# Editing a minibinder against a MarR family regulator

The target is a MarR family transcriptional regulator from Saccharopolyspora.

Target sequence: MDDISPNVPQLLASAKRWFDDALHSSMRHSGEQPVTVAQAAVFASLDAAGTSVAELARRIGTTRQSVHQAVHGLIGMGLLEQVPDPTSARNRLVRVTEEGARVHHKALRTIEAIERELATRIGHDAVTALRAALDQPWDSPPLIR

Starting binder: MENYLRQSIDVARRMYGKGNAEARDLIADLLEWAQEKLAEVPDTPENAETRRLLRELIEAAREYFRAN

Modelled complex:
């Protein structure tokens, strides 16, 4: 049997899925309604005072329709709300609610615990090195000839 | 991290004057977490804004408890 070792992009995709699955399962186990990957991206992209759907779409790199659907679901869960834009009476901003802040903080604490669990499995130095490598600026992608 | 810190500061300030148990528990959790993070994040130029925001969150949480 020939087993080709995965390349770095494949490893990153697998690692992302591992973390996403762990977070989803852990949040559900603790009684929280899970959010989709699209909904989590909205949380990560919000300004403190609120952010428009158009700006969220630009930051996330997706369509306004996709962001609108994610925001609508999160409003239905009571995690986000719409507020007036103080600079434009016709504009609406999306902002985290108190309940949304509670859930977001719990998710953050859960991710920290998942990272500690990984550290017990592969060693703290390995996790520290992984974080350091990913957190460095890599600059523009190269053109390979 | 910085966007999360700015959101958390805003939330803490919006909860000023709300003394219910759920509000107090959230602000207490944020305060404890921010204190832990400030002790963990190295005092380097690369972390200066993160550390500034952590101190601001701690102060916002303390202001909450002084009001309630």
């Amino acid at each position: 049997m020939d087993d080709i070792s995965p390349n770095v992009p494949q490893l990153l995709a697998s690692a992302k899925r591992w973390f996403d699955d762990a977070l989803h399962s852990s949040m559900r186990h603790s009684g929280e309604q899970p959010v989709t990957v699209a909904q989590a991206a909205v949380f990560a992209s919000l300004d403190a005072a609120g952010t428009s759907v158009a700006e969220l779409a630009r930051r996330i790199g997706t369509t306004r329709q996709s962001v609108h659907q994610a925001v609508h679901g999160l409003i239905g869960m009571g995690l986000l709300e719409q507020v007036p834009d103080p600079t434009s009476a016709r504009n609406r901003l999306v902002r985290v609610t108190e309940e949304g802040a509670r859930v977001h903080h719990k998710a953050l604490r859960t991710i920290e615990a998942i990272e500690r669990e990984l550290a017990t499995r592969i060693g703290h130095d390995a996790v520290t090195a992984l974080r350091a490598a990913l957190d460095q600026p890599w600059d523009s992608p190269p053109l390979i000839r | 991290m910085e966007n999360y810190l700015r959101q958390s500061i805003d939330v803490a300030r919006r909860m000023y004057g709300k003394g219910n148990a759920e509000a107090r528990d959230l602000i207490a959790d944020l305060l404890e977490w921010a204190q832990e993070k400030l002790a963990e994040v190295p005092d380097t130029p690369e972390n200066a804004e993160t550390r500034r925001l952590l101190r601001e969150l701690i102060e916002a949480a303390r202001e909450y408890f002084r009001a309630n």

All structures and changes in binding described here are computed predictions, not laboratory measurements.

## Candidate 1: D29L and L30W

In the prediction, D29L with L30W seems to hurt badly compared with the starting design, our initial reference. On binder helix 2, L30 originally rests against target H105, while D29 only grazes target H105 and R109. With an acid removed and a large ring added, the binder cannot be placed confidently, and neither edit can be blamed alone. Both are dropped.

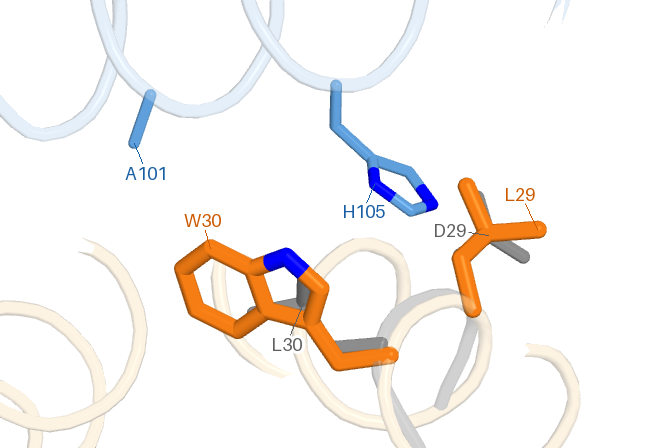
D29L and L30W are laid onto the earlier pose near target A101 and H105, with old side chains gray, new ones orange and target residues blue. The close-ups each come from a single predicted structure, whose polar contacts are dashed; a bond that most other predictions lack is treated as absent in the text.

## Candidate 2: R6M

The edit is R6M, and its predicted standing is level with the reference. On binder helix 1, arginine and methionine alike only brush target A48, so the charge probably contributes little to the interface. R6 stays.

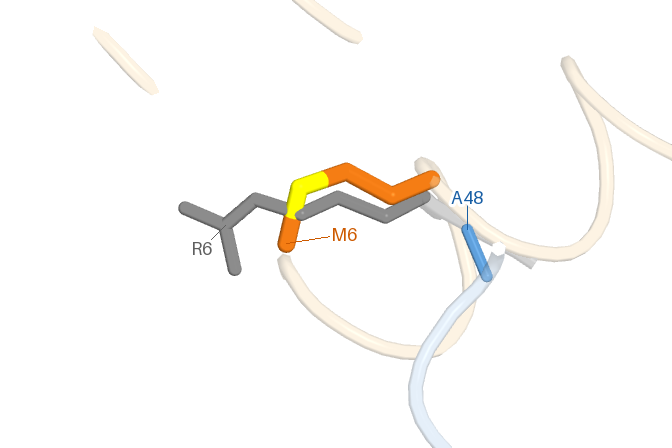
R6M is shown beside target A48.

## Candidate 3: E36D

The E36D variant is expected to bind about as well as the reference. E36, on binder helix 2, forms a salt bridge with target R109, whereas the shorter aspartate holds no steady contact. That bridge appears dispensable, perhaps because water competes for the charges. E36 is kept.

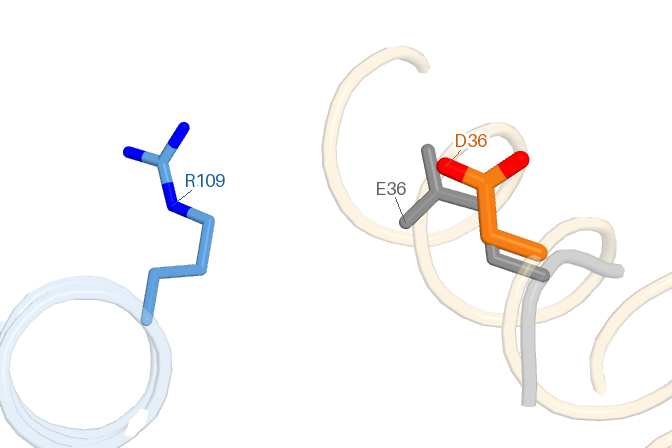
E36D is shown with target R109.

## Candidate 4: L26K

The model estimates that L26K greatly diminishes binding. L26, on binder helix 2, lies against target R102, but the variant adopts a different pose, with its lysine against target P86 and S88. A plausible reading is that a nonpolar side chain can sit beside arginine, while another positive charge is repelled. L26 stays.

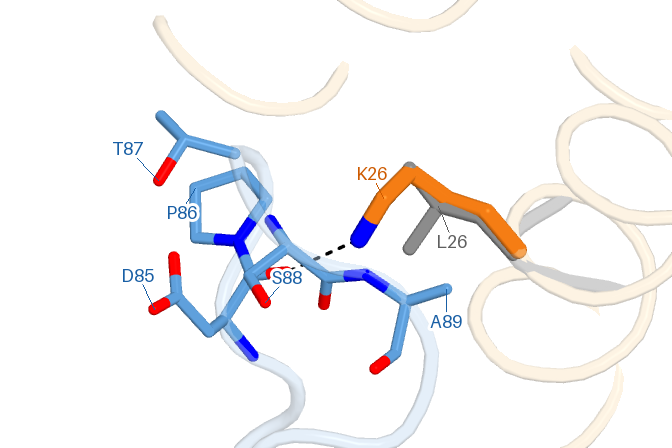
L26K is shown near target D85, P86, T87, S88 and A89, with the old binder laid onto the new pose.

## Candidate 5: R14Q and L30T

Together, R14Q and L30T seem to hurt predicted binding severely. R14, on binder helix 1, forms a salt bridge with target E81, hydrogen-bonds to the backbone of target V96 and lies against target R95 despite their like charges. Glutamine offers only a hydrogen bond to R95. The smaller T30 scarcely reaches target H105.

A new salt bridge from binder D10 to target R95 does not make up the difference. Either edit could be responsible, and both are dropped.

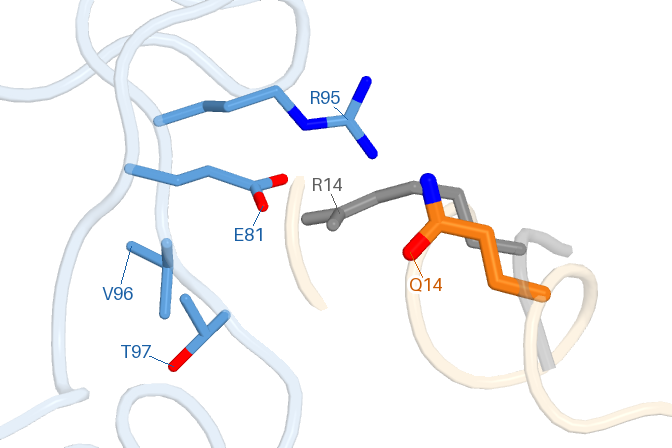
R14Q is shown with target E81, R95, V96 and T97.

## Candidate 6: D29N

For D29N, the computed result roughly matches the reference. The neutral asparagine still skims target H105 but no longer target R109, and binder loop residue K18 stops packing against target E98. The charge at this marginal position appears to matter little. The reference is unchanged.

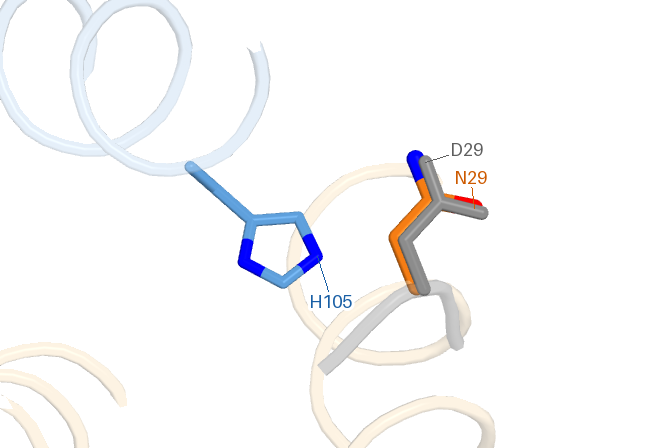
D29N is shown beside target H105.

## Candidate 7: R14Y and L26W

The variant with R14Y and L26W is predicted to be a far worse binder than the reference. Y14 settles against target E98, giving up arginine's contacts with target E81, R95 and V96. W26 covers target A101 and R102, and binder D29 gains a hydrogen bond to target H105 and a salt bridge with target R109. Losing the arginine's network may outweigh these gains, although the tryptophan could also be costly. Neither edit is kept.

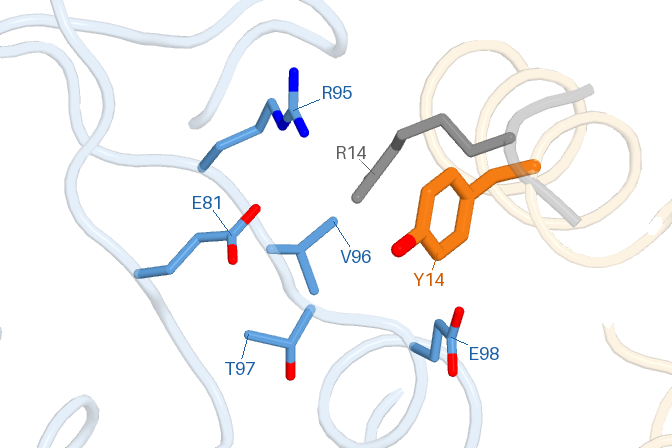
R14Y is shown with target E81, R95, V96, T97 and E98.

## Candidate 8: Q7L and M15Q

The model estimates that Q7L with M15Q boosts binding. Both sit on binder helix 1. Position 7 trades a hydrogen bond to the backbone of target L46 for nonpolar packing against target V96, while Q15 lies against target E98 as methionine did. E98 also changes partners, losing its packing and salt bridge with binder K18 and gaining a hydrogen bond to the backbone of binder A23.

Burying leucine against valine could explain the gain, as could the rearrangement around E98. Both edits are carried forward into the new reference.

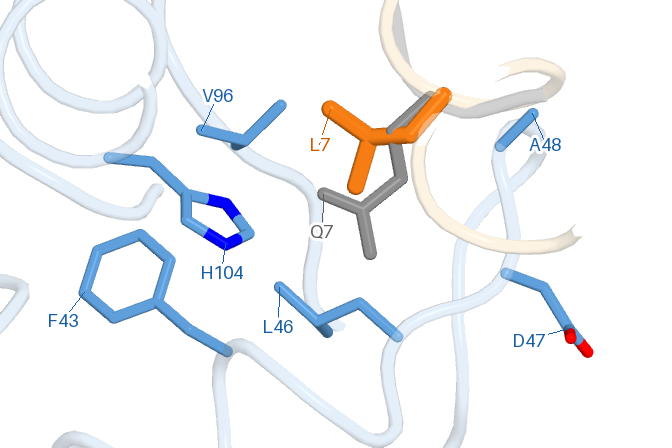
Q7L is shown among target F43, L46, D47, A48, V96 and H104.

## Candidate 9: N20H and E22F

N20H with E22F seems to do great harm in the prediction. Binder N20, in the loop, and E22, on helix 2, make only glancing contact with target E98. Afterward H20 has no steady partner, F22 presses against E98, and binder Y4 gains packing against target H105. The hydrogen bond from binder A23 to E98 disappears, and a nonpolar ring may be a poor substitute beside an acid. The two effects are not separated, and both edits are dropped.

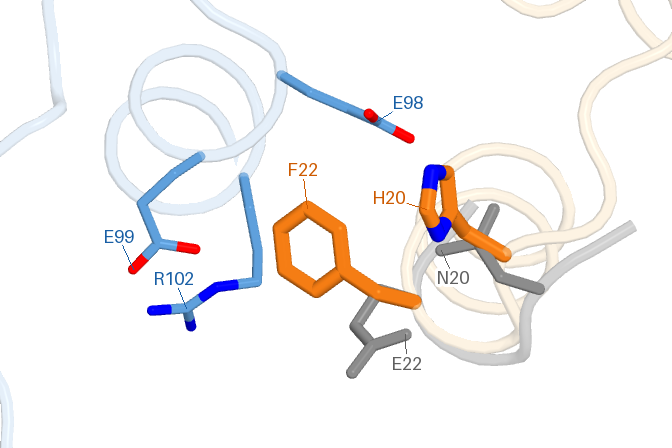
N20H and E22F are shown near target E98, E99 and R102.

## Candidate 10: Y4F

Set against the reference, Y4F is predicted to underperform. Y4, on binder helix 1, packs against target H104 and L108 and hydrogen-bonds to target H105. Phenylalanine touches the same residues but lacks the hydroxyl for that bond, which is the likely cost. Binder L7 also shifts from target V96 to target L46 and A48. Y4 stays.

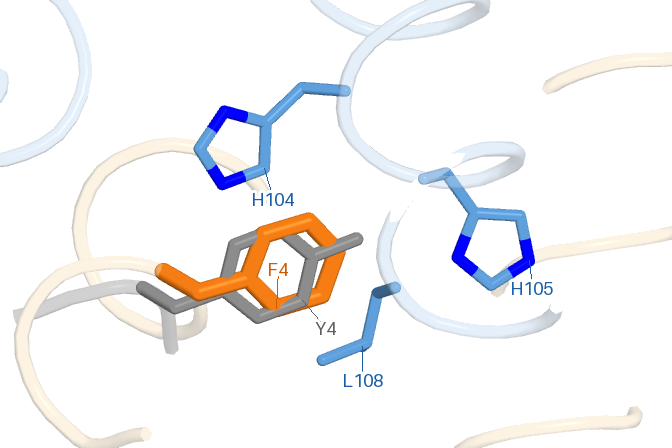
Y4F is shown with target H104, H105 and L108.

## Candidate 11: L30E

The L30E variant is expected to bind far worse than the reference. Glutamate still lies against target H105, and binder Y4 and L7 gain packing against target H105 and L46, respectively, so the contacts do not explain the loss. One possibility is the cost of stripping water from a charge where leucine used to sit. The edit is dropped.

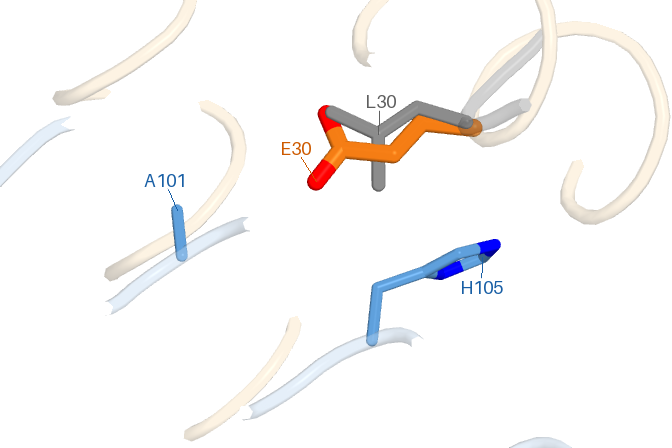
L30E is shown near target A101 and H105.

## Candidate 12: R14M and K37Y

By the model's estimate, R14M with K37Y sharply weakens binding. These edits remove the charges behind the salt bridges from binder R14 to target E81 and from binder K37, on helix 2, to target E112. No reliable pose emerges, so the new contacts are unknown, as is each edit's share of the loss. The reference stands.

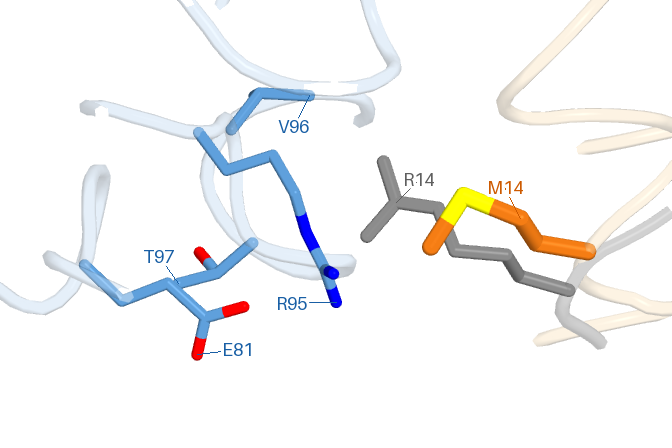
R14M is shown with target E81, R95, V96 and T97.

## Candidate 13: Y4R and L30R

Y4R with L30R seems to hurt modelled binding badly. Both original binder residues contact target H105, and the variant has no dependable placement. Crowding positive charges onto a patch that held a ring and a leucine may be unfavorable. Neither edit is kept.

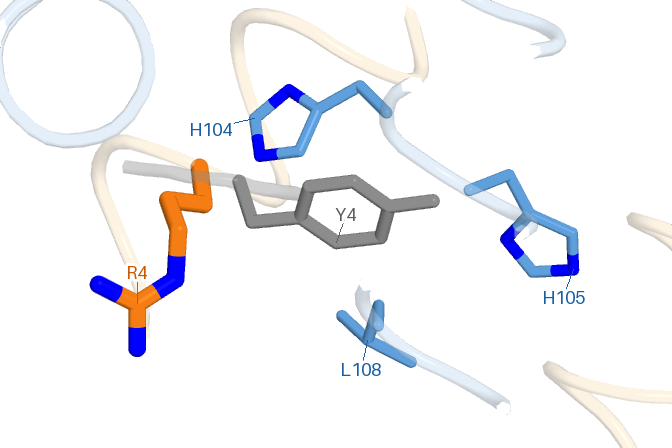
Y4R is laid onto the earlier pose beside target H104, H105 and L108.

## Candidate 14: L30T and K37M

For L30T with K37M, the predicted standing is far below the reference. Threonine offers less surface to target H105, and methionine cannot form a salt bridge with target E112. Either loss might matter, but the pose is too uncertain to tell. Both edits are dropped.

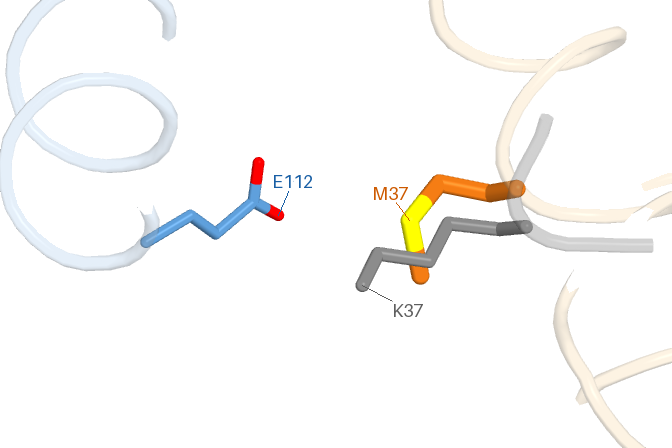
K37M is shown beside target E112.

## Candidate 15: L30Y

The L30Y variant is predicted to be a better binder than the reference. Tyrosine packs against target H105 as leucine did, so no new partner explains the gain. Its flat, uncharged ring may simply fit the histidine better. The earlier tryptophan was aromatic too, but it was bulkier and came with D29L. L30Y joins the reference.

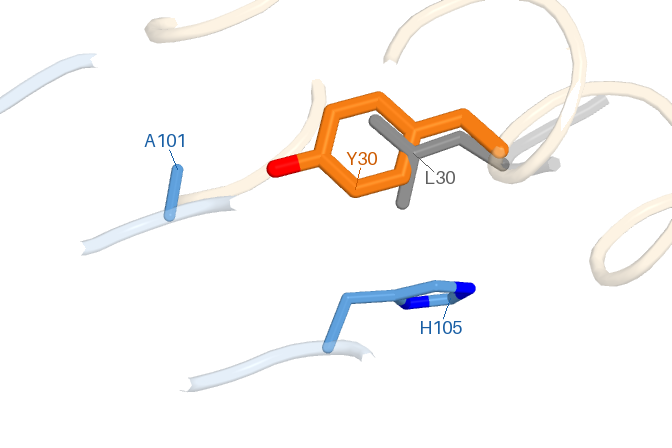
L30Y is shown near target A101 and H105.

## Candidate 16: L7D and N20Y

The model estimates that L7D with N20Y greatly reduces binding. In the reference, binder L7 nestles against target L46 and V96, while binder N20 just grazes target E98. The variant cannot be positioned with confidence. An acid facing those nonpolar residues is the likelier problem, though the loop tyrosine cannot be ruled out. Neither edit is kept.

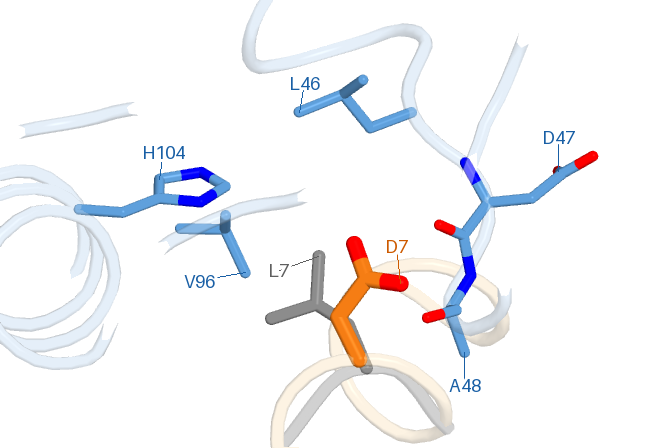
L7D is shown among target L46, D47, A48, V96 and H104.

## The final design

The best design overall carries Q7L, M15Q and L30Y. It is predicted to bind far better than the start, and its interface is modelled with confidence.

Final sequence: MENYLRLSIDVARRQYGKGNAEARDLIADYLEWAQEKLAEVPDTPENAETRRLLRELIEAAREYFRAN

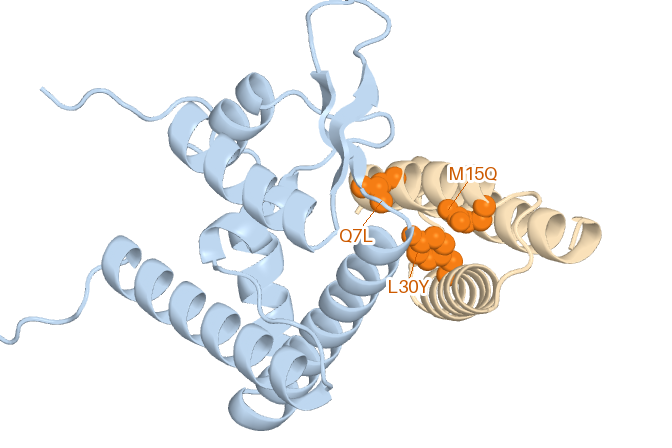
The final complex shows the target in pale blue and the binder in pale orange, with the Q7L, M15Q and L30Y side chains as orange spheres.

## What this target wants from a binder

On binder helix 1, the predictions favor tyrosine at position 4, with its ring against target H104 and L108 and a hydrogen bond to target H105. Paired edits suggest leucine at 7 for target L46 and V96, glutamine at 15 beside target E98, and arginine at 14 to reach target E81 and the V96 backbone.

On helix 2, they favor leucine at 26 against target A101 and R102, and tyrosine at 30 against target H105. Lysine at 37 is worth keeping opposite target E112, though it was never edited alone. Binder D10, V11, A23 and W33 also contact the target, with W33 spanning target H105, L108, R109 and E112, but their importance is untested.

Binder positions 6, 29 and 36 tolerate the single edits tried. The predictions argue against a positive charge at 26, an acid at 30 and removing the hydroxyl at 4. Less directly, they warn against replacing R14, placing an acid at 7, putting threonine, arginine or tryptophan at 30, and adding rings at 20 and 22 near target E98.